Interviewer: This site on a MIP18 family-like domain-containing protein mixes greasy helical surface with a neighbouring loop and several glutamates. How does a nanobody satisfy both nonpolar and charged groups? Here are the sequences, each numbered sequentially along its chain.

Target: MEQMQQVNPLLEYLKEVYDPELGVNIVDLGLVYEVQEEPERVSVRMTLTTPGCPLHDTILGAVKWVLQEHTDHKDVDVQLVWEPQWSPDMMSKEAKEMLGYF

Starting nanobody: QVQLVESGGGLVQAGGSLRLSCAASGITISDYDIGWYRQAPGKERELVAGIDIILDRTYYADSVKGRFTISRDNAKNTVYLQMNSLKPEDTAVYYCAAAPAFVRRPKYWGQGTQVTVSS

A model of the two together, with the target as the first chain:
Amino acid sequence: MEQMQQVNPLLEYLKEVYDPELGVNIVDLGLVYEVQEEPERVSVRMTLTTPGCPLHDTILGAVKWVLQEHTDHKDVDVQLVWEPQWSPDMMSKEAKEMLGYF
Amino acid sequence: QVQLVESGGGLVQAGGSLRLSCAASGITISDYDIGWYRQAPGKERELVAGIDIILDRTYYADSVKGRFTISRDNAKNTVYLQMNSLKPEDTAVYYCAAAPAFVRRPKYWGQGTQVTVSS
């Protein structure tokens, strides 16, 4: 996994998308497991903090739209996954401080 | 064609009030998060007030909290910013903006309306 880039512009774009309940962007929450630009598409592998969230389609739509606006790809594949299971330890330091997870 | 047209700006004395309007066409404002931004000379544009349409919540910057009120009239497809107790520091160009739900990047911007608050 040494090939995981620290500077991934797609991740910076996704900071524009916020979790509706927590008010923190999905990247700082650690919800984006993978995002990559392919020749004909952008693909995203991500999760949510709560399985069965009624707003998940809206969040996935926001992810798709943000990537379409920042890249020239109209085909954005957003895959919702549950493995690995999300935990608060996946959040950035900033997000933990904002939400009171010390 | 989507348009956001601000109106209601002008010159006002400190302590006065103004009501800004943002009339939208080409979109239905109840499908978008709507925000008012302002930009003073030499400063960065800042979000002043916003409506989150999914959670039906309002946001206000600390500098305007208690003085400004954002509201909407869906039948007129219009968003308002009531600005009371105006201060010279509120002098700026005010912009209406619309973003998809849960996105902090406006998709549409208005042209802006000048608000000038004199002593």

Designer: It starts with CDR3 across the helices and loop, and CDR2 alongside. All structures and outcomes here are computed by a model, not measured. Each mutant is compared with the reference, the best design so far.

Interviewer: Take the binder's CDR3 first. What about Phe102 to Arg with Arg104 to Tyr?

Designer: Predicted affinity falls sharply. In the reference, Phe102 lies against the target's Pro20, Leu55, Thr58 and Ile59, while the backbones of binder residues 102 and 104 hydrogen-bond to those of target Tyr18 and Glu16, respectively. The mutant has no reliable placement. Putting charge in a greasy patch could be costly, but either substitution may contribute.

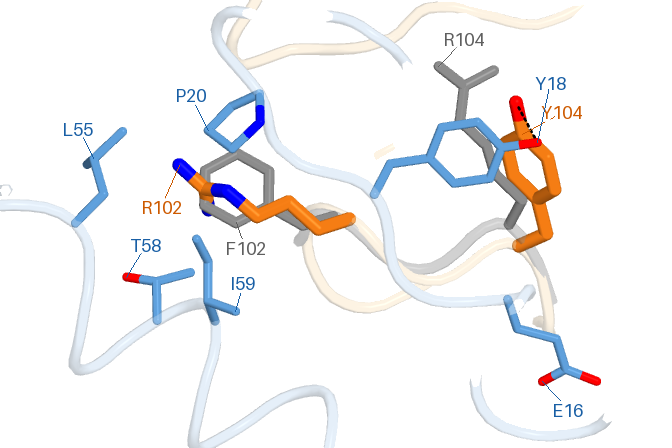
Phe102 to Arg and Arg104 to Tyr near target Glu16, Tyr18 and Pro20, with old side chains gray, new ones orange and target residues blue. Here and below, any dashes link polar atoms that lie close in one sampled model; only those that persist from model to model count as bonds in the text.

Interviewer: And Arg57 to Lys in CDR2, with Val103 to Arg and Arg104 to Asn?

Designer: That mutant is far less likely to bind, by the model, and its position is uncertain. Arg57 has no steady contact to lose, but Val103 nestles against target Ala62, Trp65 and Val66. A long, charged side chain seems ill suited there, though it isn't tested alone.

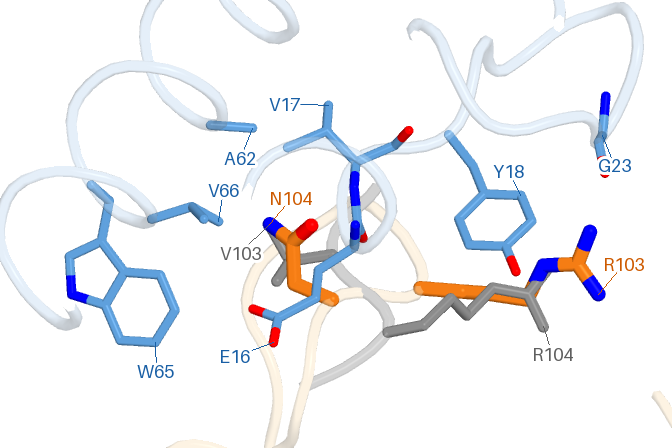
Val103 to Arg and Arg104 to Asn, overlaid on the reference pose, near target Glu16, Tyr18, Trp65 and Val66.

Interviewer: What happens with Arg57 to Phe and Pro100 to Tyr?

Designer: They are expected to hurt badly. Binder Pro100 rests on target Trp65, and with two new aromatic rings the model finds no convincing arrangement. Tyrosine might crowd that spot, but I can't separate the substitutions.

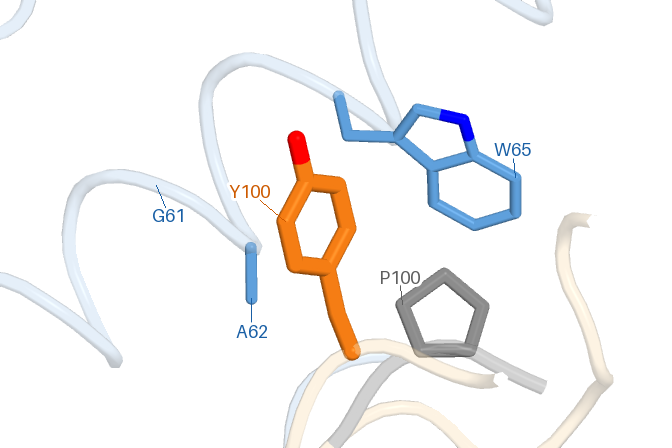
Pro100 to Tyr beside target Gly61, Ala62 and Trp65.

Interviewer: Pro100 to Thr, by itself?

Designer: Predicted affinity falls. Threonine keeps no steady hold on target Trp65, which suggests that the indole prefers a more hydrophobic neighbour.

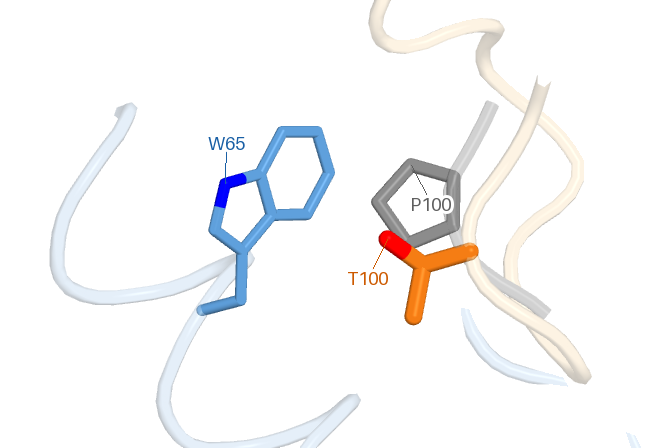
Pro100 to Thr beside target Trp65.

Interviewer: In CDR2, what does Ile54 to Val do?

Designer: It leaves predicted affinity about level. Both side chains touch the target's Leu55, so the extra carbon appears dispensable.

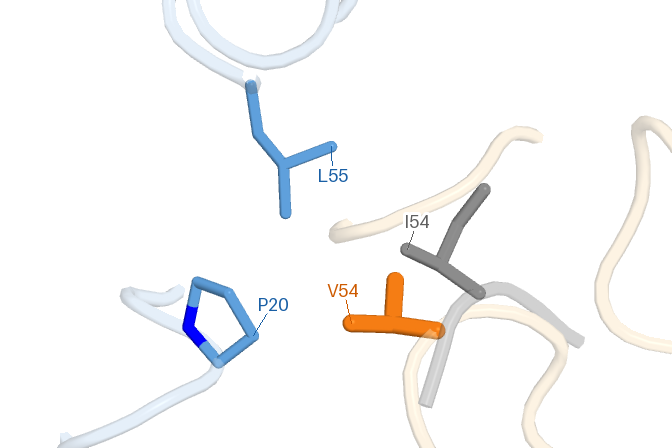
Ile54 to Val near target Pro20 and Leu55.

Interviewer: And Arg105 to Trp, in CDR3?

Designer: By the model, binding becomes much less likely. Arg105 lies along target Glu16 and forms a salt bridge with it. Tryptophan brings bulk without charge, and the complex is no longer confidently placed. This single substitution suggests that the charge pair matters, although size could count too.

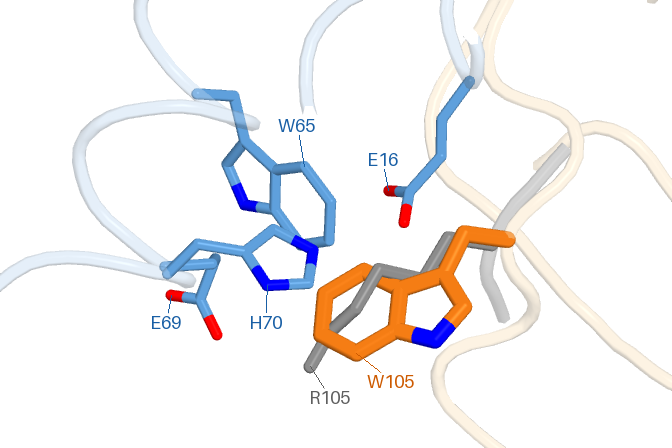
Arg105 to Trp among target Glu16, Trp65, Glu69 and His70.

Interviewer: Suppose we combine Phe102 to Trp, Val103 to Leu and Arg105 to His.

Designer: Predicted affinity drops steeply, with no dependable pose. Two side chains on the target's nonpolar surface grow, and the mostly neutral histidine is a poor replacement partner for target Glu16. Any of these could be responsible.

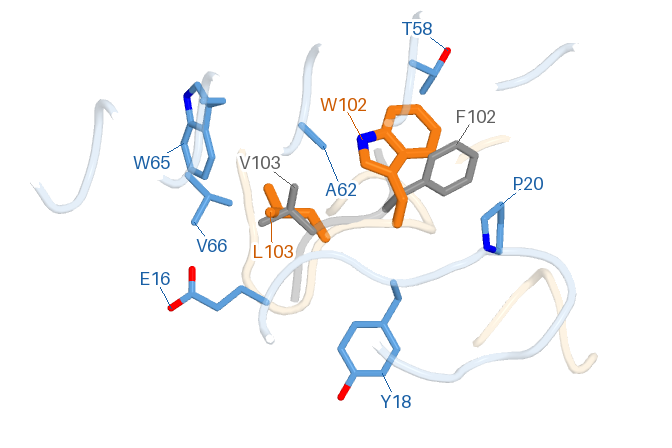
Phe102 to Trp and Val103 to Leu near target Pro20, Thr58, Trp65 and Val66.

Interviewer: How about Ala99 to Ser with Phe102 to Leu?

Designer: The pair is expected to help, and becomes the reference. Leu102 keeps the backbone bond to target Tyr18 and the packing on Pro20, Thr58 and Ile59, but gives up the target's Leu55. Binder Ile54 now reaches target Pro20. Leucine may fit more comfortably, yet residue 99, with no steady contact before or after, could influence loop shape.

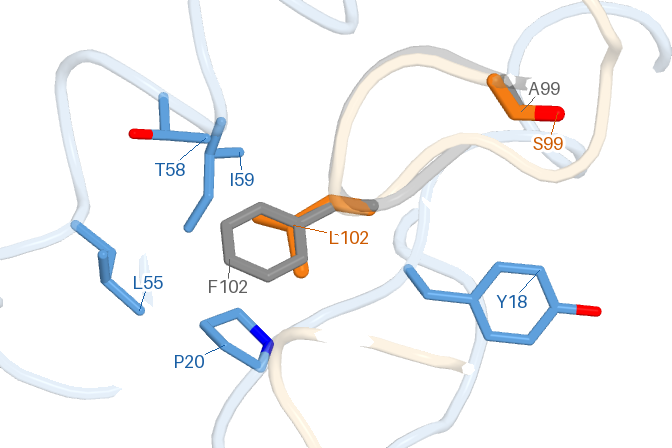
Phe102 to Leu and Ala99 to Ser, with target Tyr18, Pro20, Leu55, Thr58 and Ile59.

Interviewer: From there, Ile54 to Leu and Arg104 to Asp?

Designer: Predicted affinity hardly moves, so the reference stays. Leu54 trades target Pro20 for a glancing touch on target Leu55. Asp104 loses arginine's packing and hydrogen bond with target Tyr18 but keeps the backbone bond to Glu16. That a charge reversal is tolerated suggests the backbone matters most here.

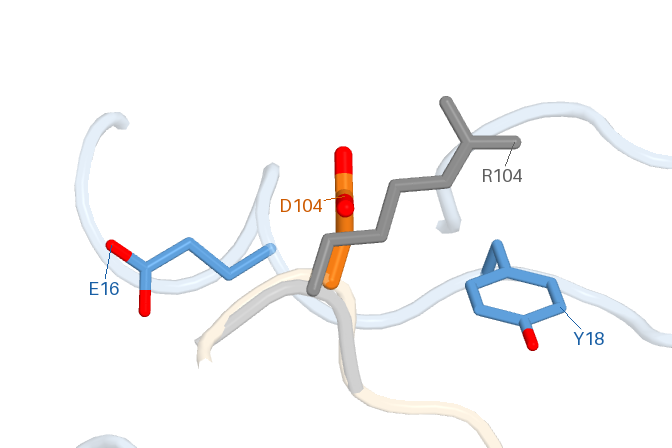
Arg104 to Asp beside target Glu16 and Tyr18.

Interviewer: What about Leu102 to Ile?

Designer: The mutant is about as likely to bind, by the model. Isoleucine retains leucine's contacts and adds target Val17 and Ala62. Touching more residues needn't mean a better fit, and leucine stays.

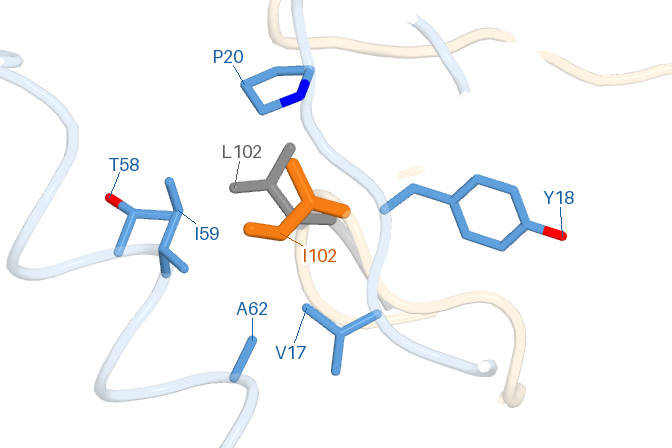
Leu102 to Ile among target Val17, Pro20, Thr58, Ile59 and Ala62.

Interviewer: And Leu102 to Tyr?

Designer: That is expected to hurt. Tyrosine preserves the backbone bond and packing, and even reaches the target's Leu55, so lost contacts aren't the explanation. I infer that this patch suits a compact aliphatic group better than a ring bearing a hydroxyl.

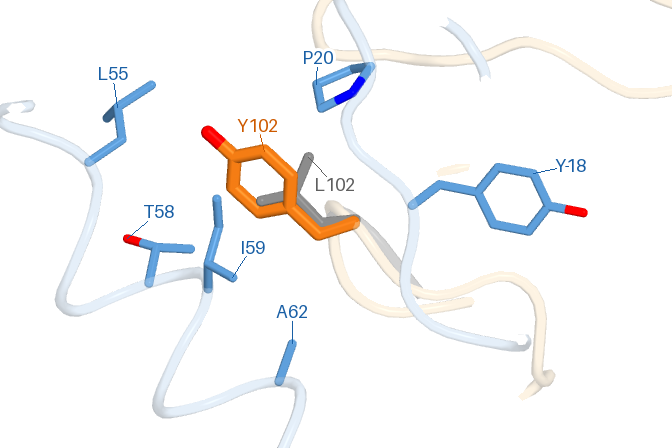
Leu102 to Tyr among target Tyr18, Pro20, Leu55, Thr58 and Ile59.

Interviewer: What if the binder's own Leu55, in CDR2, goes to Phe?

Designer: There is no real change in predicted affinity. The ring sits against target Pro20, which leucine only grazes, but binder Ile54 loses its contact with that proline. The two effects may cancel, and the reference stands.

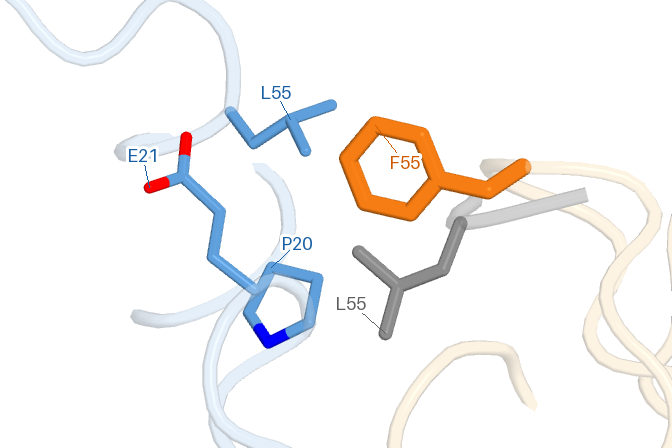
Binder Leu55 to Phe, with the old binder overlaid on the new pose, near target Pro20, Glu21 and Leu55.

Interviewer: Leu102 to Lys together with Arg104 to Asn?

Designer: The model makes this mutant far less likely to bind, and cannot settle on a pose. Lysine would bring charge to where leucine meets target Pro20, Thr58 and Ile59. Since binder position 104 tolerates aspartate, I suspect the lysine, without proof.

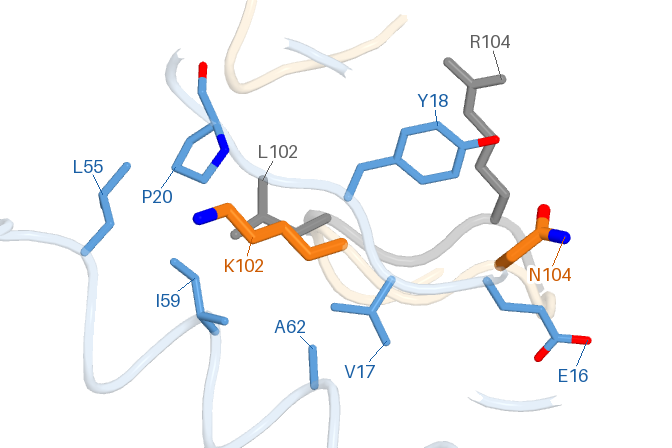
Leu102 to Lys and Arg104 to Asn, overlaid on the reference pose, near target Glu16, Tyr18, Pro20 and Ile59.

Interviewer: How does Ile54 to Val fare on this reference?

Designer: Predicted affinity is essentially unchanged. The contact shifts from target Pro20 to target Leu55, apparently an even exchange of nonpolar partners, and isoleucine stays.

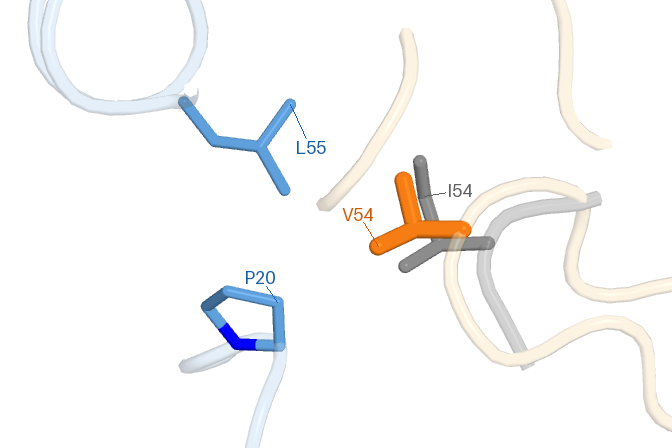
Ile54 to Val with target Pro20 and Leu55.

Interviewer: And Pro100 to Gly, Leu102 to Ile and Arg104 to Leu?

Designer: Together they are expected to hurt greatly, and no trustworthy pose emerges. Ile102 is neutral alone, which points toward the others. Glycine removes the side chain resting on target Trp65 and may loosen CDR3, while Leu104 cannot make arginine's side-chain hydrogen bond to target Tyr18.

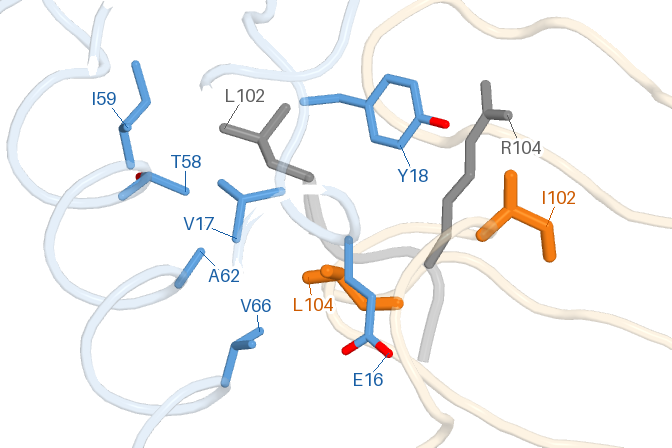
Arg104 to Leu and Leu102 to Ile, overlaid on the reference pose, near target Glu16, Tyr18, Thr58 and Ile59.

Interviewer: What about Asp52 to Ile and Ile54 to Val in CDR2, plus Pro100 to Ile?

Designer: Predicted affinity rises, and all three enter the reference. Ile52 brushes target Tyr18 and Pro20, where aspartate had no steady contact. Val54 moves from Pro20 to the target's Leu55 and Thr58, and Ile100 keeps the packing on Trp65.

Elsewhere, binder Asp33 gains a hydrogen bond to target Tyr18, Leu102 leans on that tyrosine, and Arg57 forms a salt bridge with target Glu21, while Arg105 stops packing on target His70. Val54 alone is neutral, so the isoleucines may matter more, but neither is isolated.

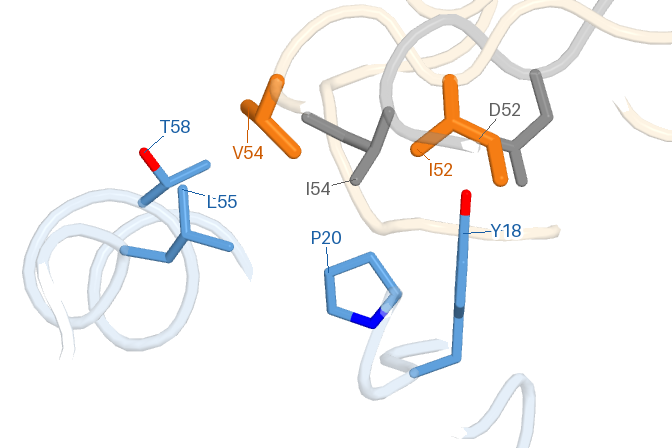
Ile54 to Val and Asp52 to Ile near target Tyr18, Pro20, Leu55 and Thr58.

Interviewer: Then Ala101 to Pro, in CDR3?

Designer: This mutant is more likely to bind, by the model, and takes over as the reference. Both residues only skim target Thr58 and Ala62, and binder Leu102 loses its packing on target Tyr18, so contacts don't explain the gain. Proline restricts the backbone and may hold CDR3 in a suitable shape.

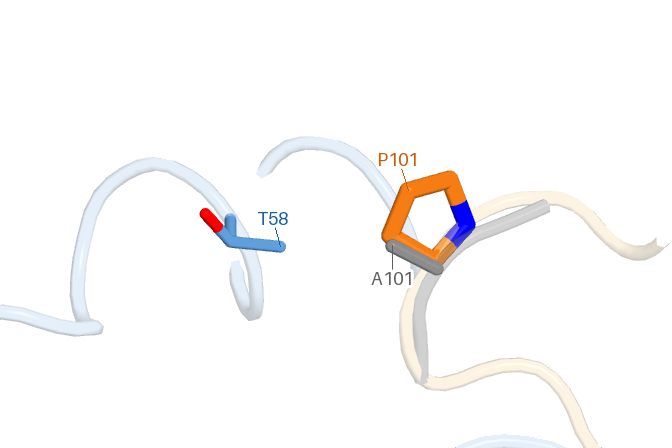
Ala101 to Pro beside target Thr58.

Interviewer: Arg104 to Trp with Lys107 to Met?

Designer: Predicted affinity falls. Trp104 keeps the backbone bond to target Glu16 and lies against Glu16 and Tyr18, but lacks the hydrogen bond arginine now makes to the backbone of target Gly23. Met107 rests on target Trp65, as lysine does. Losing that bond, or two positive charges near an acidic target, could explain it.

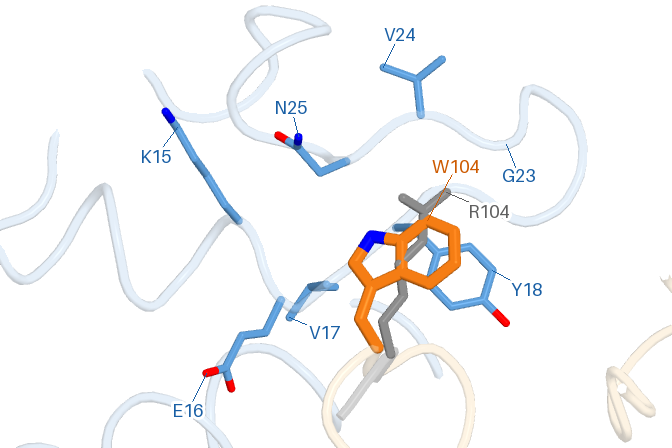
Arg104 to Trp near target Glu16, Tyr18 and Gly23.

Interviewer: And Val54 to Thr with the binder's Leu55 to Arg?

Designer: They are expected to hurt severely. Arg55 keeps leucine's packing on target Pro20 and Glu21 and adds hydrogen bonds to their backbones. However, Thr54 retains only the target's Leu55, losing Thr58. Binder Arg57 also loses its salt bridge to target Glu21, and Arg104 and Arg105 their hydrogen bonds to target Gly23 and His70. The new polar groups seem to unsettle more than they add.

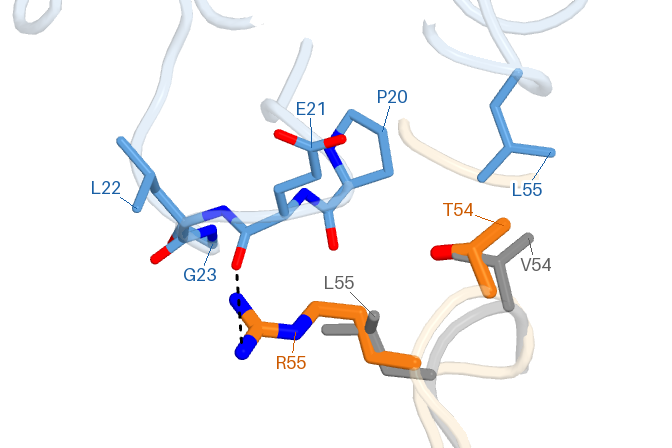
Binder Leu55 to Arg and Val54 to Thr, with the old binder overlaid on the new pose, near target Pro20, Glu21 and Leu55.

Interviewer: Which design comes out best overall?

Designer: The one carrying Asp52 to Ile, Ile54 to Val, Ala99 to Ser, Pro100 to Ile, Ala101 to Pro and Phe102 to Leu. It is far more likely to bind than the start, by the model, though confidence in its interface is only moderate.

Final nanobody: QVQLVESGGGLVQAGGSLRLSCAASGITISDYDIGWYRQAPGKERELVAGIIIVLDRTYYADSVKGRFTISRDNAKNTVYLQMNSLKPEDTAVYYCAASIPLVRRPKYWGQGTQVTVSS

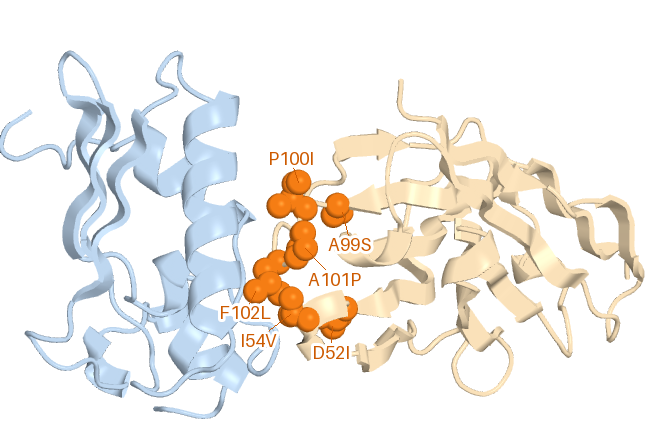
The final complex, with the target pale blue, the binder pale orange and side chains that differ from the start as orange spheres.

Interviewer: So what does this target want from a binder?

Designer: The predictions favor a compact hydrophobic centre in CDR3: leucine or isoleucine at 102 against target Pro20, Thr58 and Ile59, valine at 103 against Ala62, Trp65 and Val66, and a nonpolar residue such as isoleucine at 100 on Trp65. Proline suits binder position 101, and the backbones at 102 and 104 pair with target Tyr18 and Glu16.

Around that centre, they favor nonpolar side chains at binder positions 54 and 55, and arginine at 105 for target Glu16, with Arg57 meeting target Glu21. They argue against tyrosine at 102, threonine at 100 and tryptophan at 105. Charge at 102 or 103 and polar groups at 54 and 55 also look best avoided, though that evidence comes only from combined substitutions.